Client: One tryptophan stands out on the surface this binder covers, sitting on a target strand. The target is a restriction endonuclease type IV Mrr domain-containing protein from Prevotella, possibly just one domain of it, and the binder is a 91-residue minibinder.

Target sequence: MQIIFNSGWFEYEVAQMVSKWKYAKEIWLNTIYPYNNKYPKNEIDIIVNTGYKLIMIECKTQIYDNTDIDKFNTAVKNYGGLGSKALFITDAKMKPEAIEKCSDNHILSFSMKDFENRQSAQESLFQLLDKELFYINTK

Starting binder: SFYEEVKEELENLDERFKRVPRRIFLVSLHSNLRVLKERYVKGNKKLRKKIEKLRKKIEKVRKNGLNEEKVKEVADEFREVLEEILKVYEQ

Structure prediction before any mutation:
Amino acid sequence: MQIIFNSGWFEYEVAQMVSKWKYAKEIWLNTIYPYNNKYPKNEIDIIVNTGYKLIMIECKTQIYDNTDIDKFNTAVKNYGGLGSKALFITDAKMKPEAIEKCSDNHILSFSMKDFENRQSAQESLFQLLDKELFYINTK
Amino acid sequence: SFYEEVKEELENLDERFKRVPRRIFLVSLHSNLRVLKERYVKGNKKLRKKIEKLRKKIEKVRKNGLNEEKVKEVADEFREVLEEILKVYEQ
């Protein structure tokens, strides 16, 4: 049976990038094909098991309004809890209001458009992930 | 606060069990138990042992094909751990 990818190109690009990060032990894409109704639908674009904590990633090519952040926050609360960290990644410049909303909800935000090229974005992303791997936010 | 964070975990457990695919549910609980052991119950040897036994049970359930009855047992035991933590705090 072929698995049909329902992820966007940006989600795939982010997953490939994260797969090169040395602490990404397992990566799940939101690629579950609905032939079997026994399993709940995965609501998170990319989930990374580091062996230490779970990193949950939402990928957006554009940010139309802050409701995308609200939907992600709701899913993160249901999926992850104390042993997880949420990351919102976009290929658009983030408005200060969106950055603040992520911060207020303990969601890391990252924009590919803040960097000259994909290589520098990848390097910065890995630094961000390294810093957060051992940090547990209690708020 | 720590108490409120644990209480929130307990309140969310039923919805998490319903909404989250079994493999991800187990990995999430495994990670949560690590945090609970390391940050929230440092001085309680009995509870720390219970947590580590449950973490090992989760690893076994993941290896053995995600048996639904065993996943439910894990969820029930996780609830007990959270309730025991809250009880200790209320004293």

What surrounds that tryptophan?

Consultant: It is target W28, with I47 and N49 on nearby strands. Binder R23 and V27, both on helix 2, pack against it. A second patch, target K77 to G83, runs from a helix end into a glycine-rich loop and meets binder helices 1 and 2. Everything said here about structure or binding is a computed inference, not an observation.

Client: Start with helix 1. Should R16->I be avoided?

Consultant: Yes, predicted binding drops sharply, so R16 stays. In the parent sequence, R16 hydrogen-bonds to the backbone of target K77 and N78 and packs on N78. The variant has no reliably modelled position on the target. A likely reason is that isoleucine is nonpolar and cannot replace those hydrogen bonds.

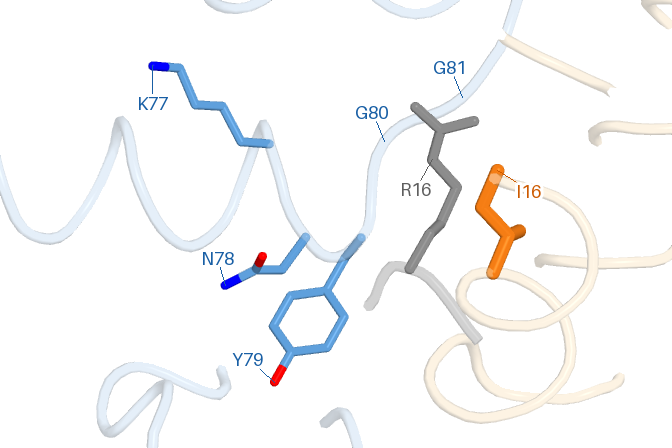
Close-up of R16->I, with the old side chain in gray, the new one in orange and target residues K77, N78, Y79, G80 and G81 in blue. These views use one predicted model apiece and draw its polar contacts as dashes; the text goes by what most predictions agree on, which may be fewer bonds.

Client: Does combining N12->K on helix 1 with V27->A and R34->N on helix 2 reduce how well the binder holds the target?

Consultant: No, the predicted hold becomes firmer, and all three substitutions join the parent sequence. K12 gains a hydrogen bond to the backbone of target K77, where N12 made only slight contact. A27 still packs on W28 but gives up N49, and N34 loses the hydrogen bond and packing that R34 had with Y52. The longer, charged lysine may help by reaching K77's backbone, but the three changes came together, so none can be credited alone.

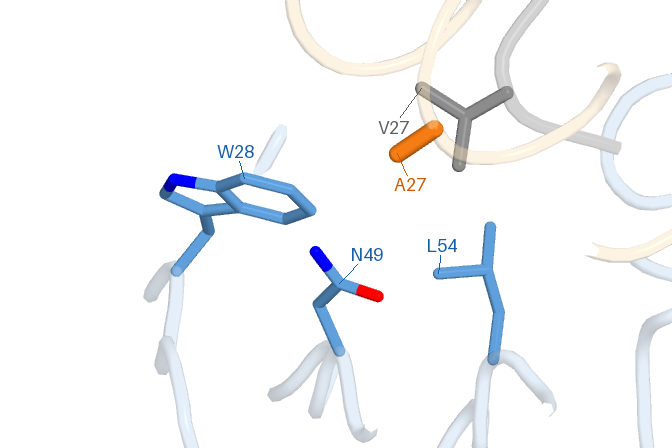
Close-up of V27->A beside target residues W28, N49 and L54.

Client: Is it correct to say that the variant with F2->Y on helix 1 and R23->V and S28->W on helix 2 outperforms the parent sequence?

Consultant: Incorrect; its predicted performance is on par, and the parent sequence is kept. Residue 2 has no steady target contact either way, and V23 still packs on target W28, as R23 did. W28 of the binder keeps S28's hydrogen bond to the backbone of target G80 and adds packing on L54 and G80. Meanwhile, binder N32 loses its hydrogen bonds to the backbone of L82 and G83, which may offset the new packing.

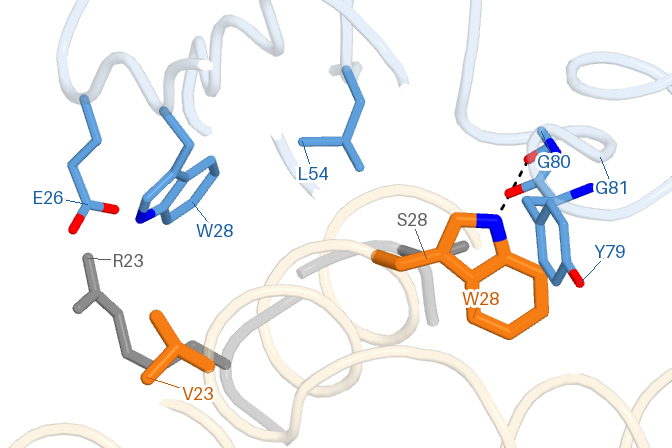
Close-up of S28->W and R23->V with target residues E26, W28, L54, Y79, G80 and G81.

Client: Does P21->E, in the loop between helices 1 and 2, leave binding unchanged?

Consultant: Yes, predicted binding is essentially unchanged, and P21 remains. P21 packs on target Y33, while E21 instead hydrogen-bonds to N42. Binder R55 also loses its hydrogen bond to the backbone of G51. One polar contact seems to stand in for one packing contact.

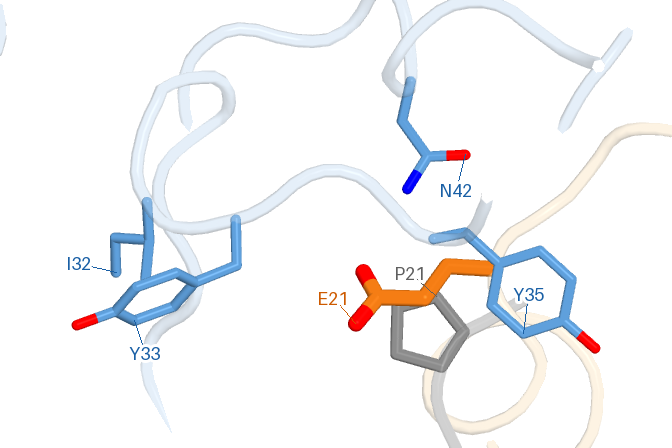
Close-up of P21->E with target residues I32, Y33, Y35 and N42.

Client: Should N32->Y on helix 2 be avoided?

Consultant: Yes, predicted binding falls a long way, and N32 stays. N32 hydrogen-bonds to the backbone of target L82 and G83 and packs on L82; Y32 keeps only the packing. Binder E9 also loses its packing on G81 and its hydrogen bond to L82's backbone. Tyrosine is much larger than asparagine, so it probably disturbs this close-fitting loop contact.

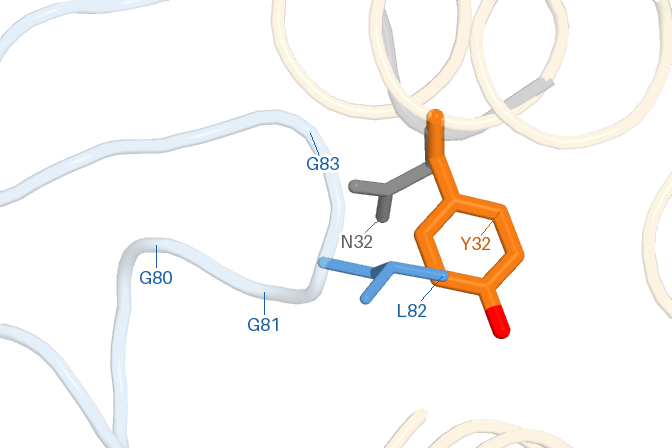
Close-up of N32->Y with target residues G80, G81, L82 and G83.

Client: Does the trio F2->L, E9->A and R19->Q, all on helix 1, reduce the hold on the target?

Consultant: Yes, the predicted hold is reduced, and none of the three is adopted. A9 still packs on target L82 but loses E9's packing on G81 and hydrogen bond to L82's backbone. Q19 gives up R19's packing on P34 for slight contact with P40 and Y79. Residue 2 touches nothing steadily. Alanine's lack of a polar group plausibly contributes, though the trio cannot be separated.

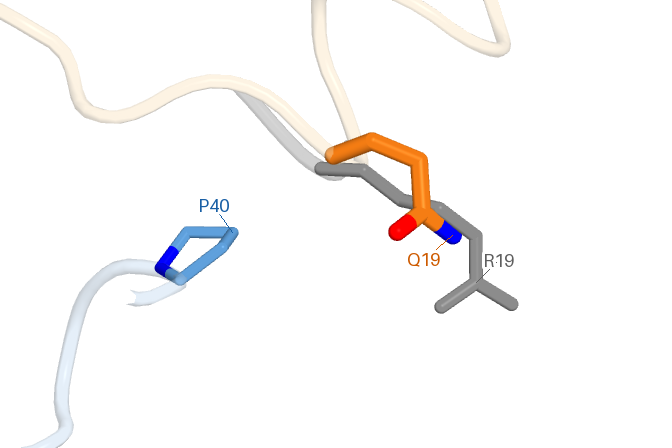
R19->Q near target residue P40, with the old binder laid onto the new pose.

Client: Is it correct to say that the variant with R23->V, S31->H and N32->L, all on helix 2, outperforms the parent sequence?

Consultant: Incorrect; it is predicted to underperform, and the parent sequence stands. H31 gains a hydrogen bond to target N49 and packs on G51, Y52 and L54 as well as on K53 and G83, which S31 already met. V23 still packs on W28. L32, however, loses N32's hydrogen bonds to the backbone of L82 and G83 and makes only slight contact there. Nonpolar leucine's inability to replace those bonds may outweigh the histidine's gains.

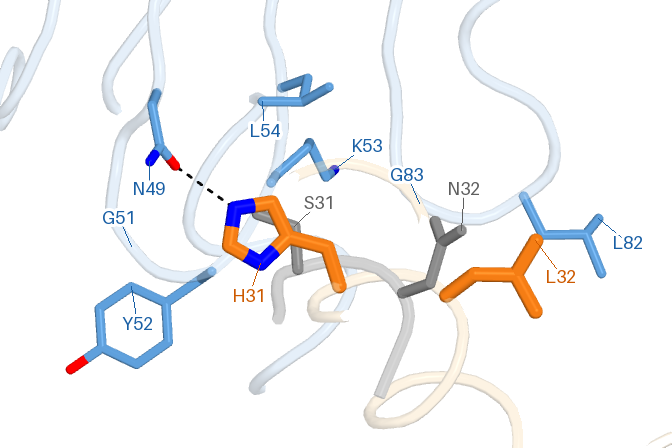
Close-up of S31->H and N32->L with target residues N49, G51, Y52, K53, L54, L82 and G83.

Client: Does the helix 2 combination I24->Y, A27->L and E38->I leave binding unchanged?

Consultant: No, predicted binding goes down by a wide margin, so all three are dropped. Y24 keeps target W28 and I47, loses T31, and adds N42 and Y79. L27 adds N49 and L54 to W28, and I38 swaps I136 for Y52. More contacts do not help here; the added bulk at 24 and 27 may push the helix out of its best fit, as binder K12 and R55 both lose backbone hydrogen bonds.

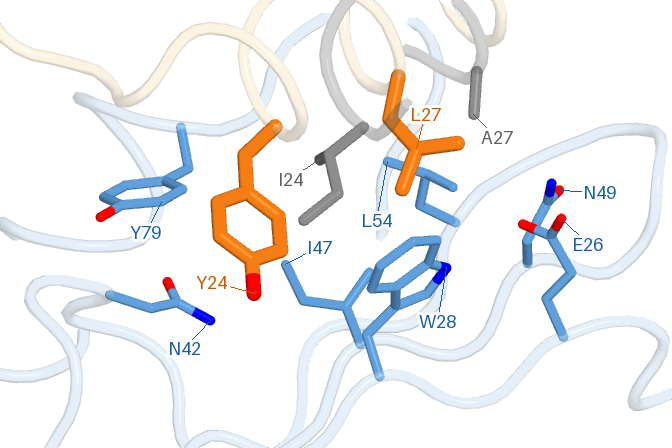
Close-up of I24->Y and A27->L with target residues E26, W28, N42, I47, N49, L54 and Y79.

Client: Should A27->G be avoided?

Consultant: Yes, predicted binding drops, and A27 stays. A27 packs on target W28, but G27 makes only slight contact with W28 and L54. Glycine has no side chain to offer the tryptophan, which is a likely cause. As the only change, this one can be read directly.

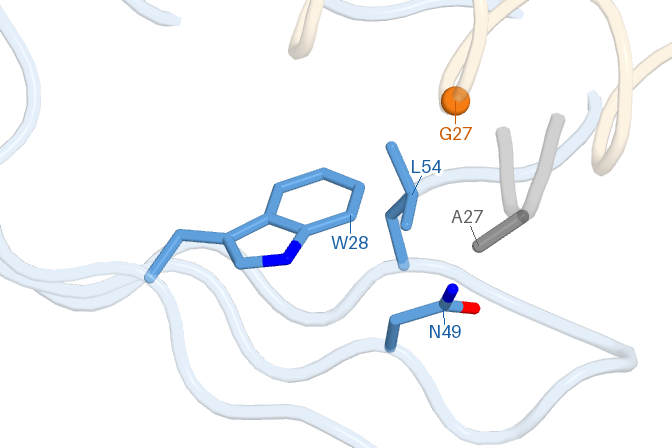
Close-up of A27->G with target residues W28, N49 and L54.

Client: Does combining E9->M and R19->K on helix 1 with N32->L on helix 2 reduce the hold?

Consultant: Yes, the predicted hold is greatly reduced, and the parent sequence is unchanged. There E9 and N32 hydrogen-bond to the backbone of the target's 82–83 stretch, and R19 packs on P34. The variant's placement is too uncertain to read new contacts. Methionine and leucine are both nonpolar, so losing those hydrogen bonds is a plausible factor, but the shares cannot be divided.

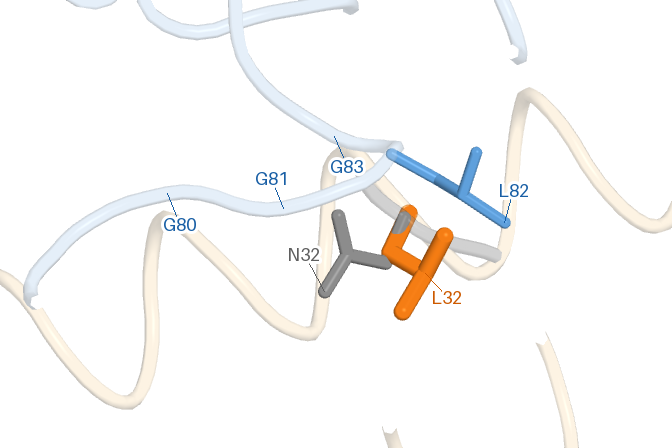
Close-up of N32->L with target residues G80, G81, L82 and G83.

Client: Is it correct to say that the variant with R19->Q on helix 1 and N34->E on helix 2 outperforms the parent sequence?

Consultant: Incorrect; it is predicted to underperform, and both original residues stay. Q19 gains a hydrogen bond to target N36 but loses R19's packing on P34. E34 has no steady contact, where N34 lightly touched Y52 and I136. The shorter glutamine may cover less of the target surface, though either change could be responsible.

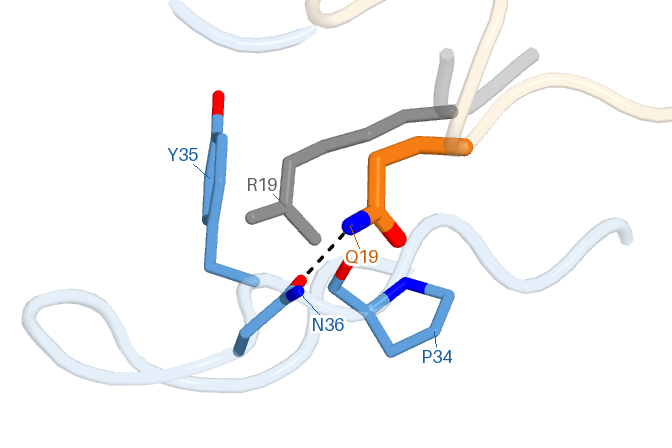
Close-up of R19->Q with target residues P34, Y35 and N36.

Client: Does the helix 2 pair H30->Y and R39->E leave binding unchanged?

Consultant: No, predicted binding goes up, and both substitutions join the parent sequence. Residue 30 only grazes target G51 before and after. R39 packed on I136; E39 keeps that and adds a salt bridge with K53 and hydrogen bonds to Y52 and the backbone of N137. Replacing a positive charge with a negative one near K53 is the likely benefit, though the pair was not split.

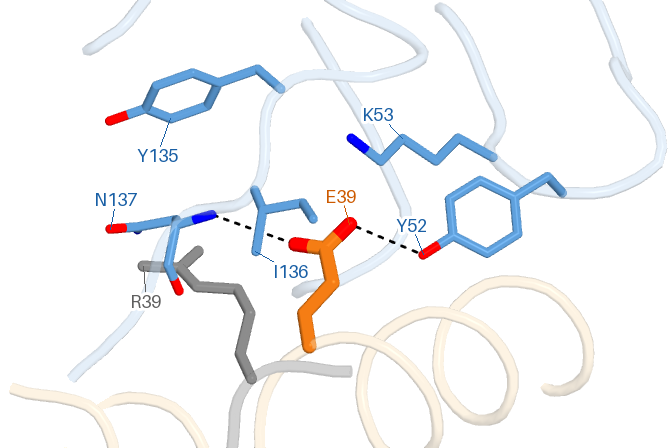
Close-up of R39->E with target residues Y52, K53, Y135, I136 and N137.

Client: Should F2->N on helix 1 with N32->Q and E39->Q on helix 2 be avoided?

Consultant: Yes, predicted binding drops heavily, and none is carried forward. Q39 loses E39's salt bridge and hydrogen bonds, leaving slight contact with target I136. Q32 packs on G81 and L82 and keeps a hydrogen bond to L82's backbone, but not the one to G83. Residue 2 remains without steady contact. Losing the negative charge near K53 probably hurts, though Q32 may share the blame.

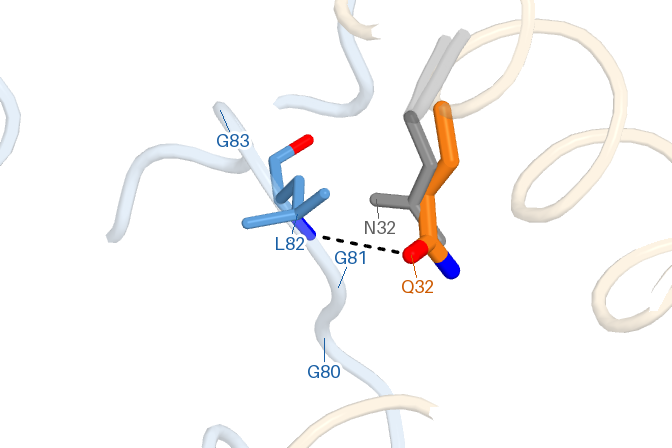
Close-up of N32->Q with target residues G80, G81, L82 and G83.

Client: Does combining E5->F and E9->V on helix 1 with P21->M in the loop reduce the hold?

Consultant: Yes, the predicted hold is much reduced, and the parent sequence stays. There E5 packs on target L82, E9 packs on G81 and L82 and hydrogen-bonds to L82's backbone, and P21 packs on Y33. The variant has no dependable modelled contacts to compare. Valine cannot replace E9's hydrogen bond, which may matter, but no single change can be blamed.

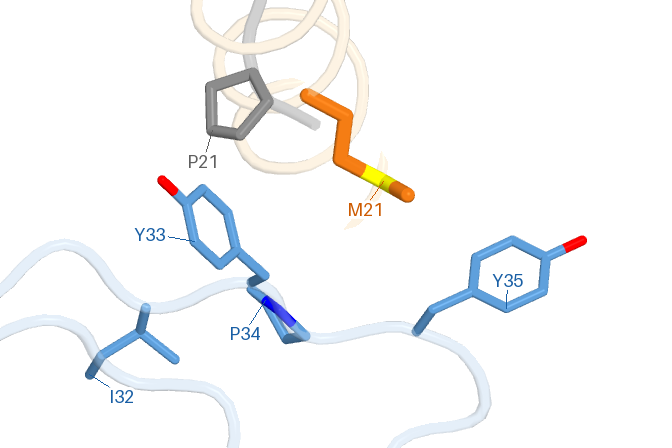
P21->M near target residues I32, Y33, P34 and Y35, with the variant laid onto the earlier design's pose.

Client: Is it correct to say that F2->M, near the start of helix 1, outperforms the parent sequence?

Consultant: Incorrect; predicted performance is on par, and F2 is retained. Neither side chain has a steady target contact, which probably explains the small effect. Contacts shift elsewhere: binder Y40 gains packing on target L82 while E5 loses it, and V35 lets go of K53 and G83.

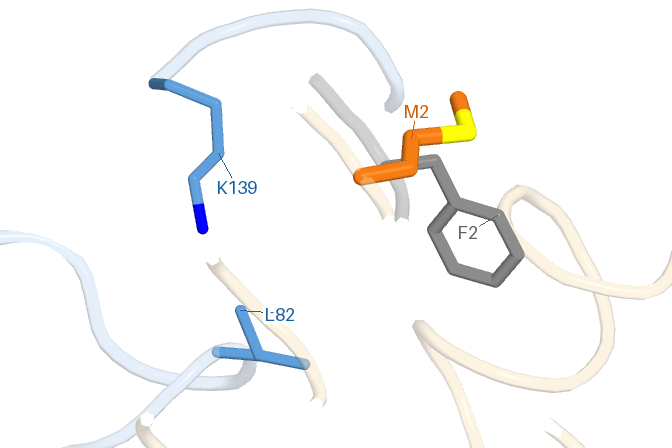
Close-up of F2->M with target residues L82 and K139.

Client: Does V20->S, in the loop after helix 1, leave binding unchanged?

Consultant: No, predicted binding goes up, and S20 enters the parent sequence. V20 packs on target Y33 and Y79; S20 keeps only Y33. Binder N32 gains packing on L82, but the contacts do not really explain the improvement.

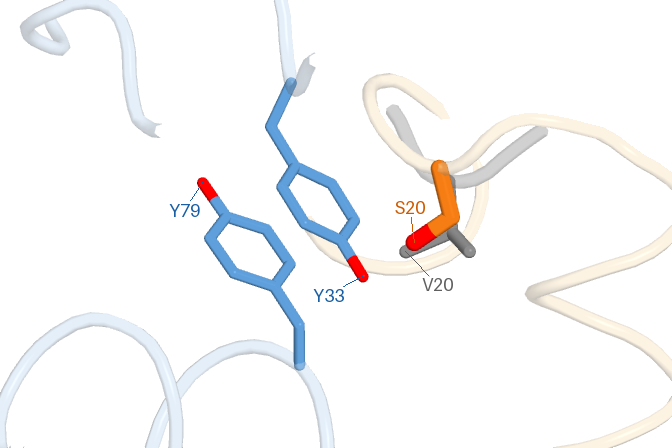
Close-up of V20->S with target residues Y33 and Y79.

Client: Should E15->F on helix 1 with S28->V and S31->T on helix 2 be avoided?

Consultant: No, the set is predicted to boost binding, and all three are carried forward. F15 trades E15's hydrogen bond to target N36 and packing on Y39 for packing on N78 and Y79. V28 gives up S28's hydrogen bonds to the backbone of Y79 and G80 but packs on L54. T31 keeps K53 and G83 and adds Y52 and L54. The extra nonpolar surface probably suits this area, but the gain belongs to the set.

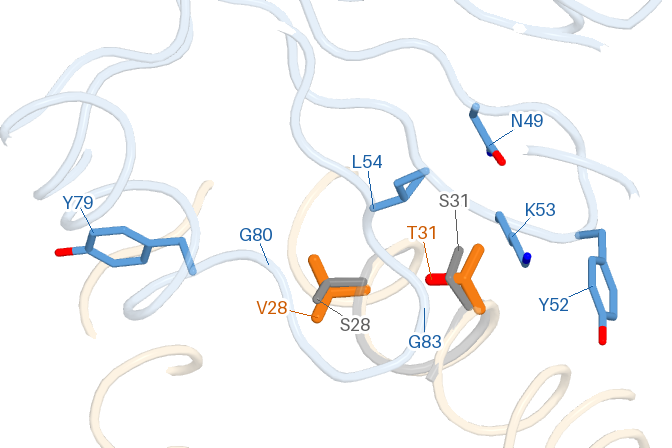
Close-up of S31->T and S28->V with target residues N49, Y52, K53, L54, Y79, G80 and G83.

Client: Does combining E9->Q on helix 1 with I24->K and E39->F on helix 2 reduce the hold?

Consultant: Yes, the predicted hold is greatly reduced, and all three are rejected. Q9 keeps E9's packing on target G81 and L82. K24 still packs on W28 and I47 but loses T31. F39 loses the hydrogen bonds to Y52 and N137's backbone, along with packing on I136, and packs on T138 instead. A charged lysine is probably a poor match for the nonpolar surface around W28, though E39->F may also contribute.

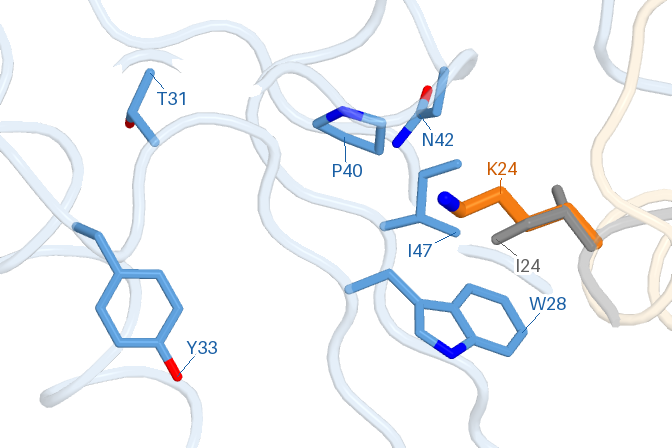
Close-up of I24->K with target residues W28, T31, Y33, P40, N42 and I47.

Client: Which sequence comes out ahead overall?

Consultant: The parent sequence carrying F15, V28 and T31, together with the earlier K12, S20, A27, Y30, N34 and E39. It is predicted to bind far better than the starting binder.

Final binder: SFYEEVKEELEKLDFRFKRSPRRIFLAVLYTNLNVLKEEYVKGNKKLRKKIEKLRKKIEKVRKNGLNEEKVKEVADEFREVLEEILKVYEQ

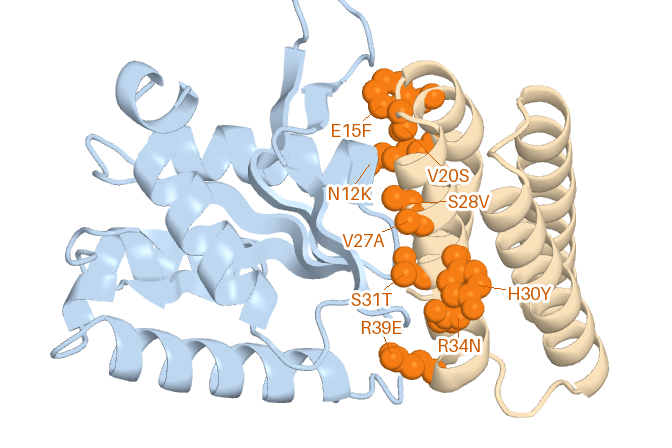
The whole final complex, with the target in pale blue, the binder in pale orange and the side chains that differ from the start as orange spheres.

Client: What, then, does this target want from a binder?

Consultant: Around target W28, the predictions favor a small side chain at binder 27: alanine does better than glycine, and leucine appears only in a losing combination. Position 24 favors isoleucine; tyrosine and lysine there both came in badly losing sets. Nearby, V28 and T31 supply compact packing toward L54, though their benefit was never separated from F15's.

Along target K77 to G83, keep R16 for its backbone hydrogen bonds, and keep N32. Tyrosine at 32 is strongly disfavored by itself, while leucine and glutamine lost only in company. The final model shows N32 packing on L82 without its earlier hydrogen bonds, so those bonds may not be its whole role. E9 is also best left alone: alanine, methionine, valine and glutamine all appeared in losing combinations, never singly. K12 adds a hydrogen bond to K77's backbone, with its share of the gain unresolved.

Near target Y52, K53 and N137, a negative, hydrogen-bonding side chain at 39 looks best, with glutamate favored over arginine, glutamine or phenylalanine, though each was tested alongside other changes. R19 is a cautious keep for the same reason. S20 is favored on its own evidence, without a clear contact-based reason. Position 2 appears tolerant, and P21 accepts glutamate without a predicted gain. Above all, avoid bulk or charge against W28, and avoid giving up polar contacts with the glycine-rich loop merely to add nonpolar surface.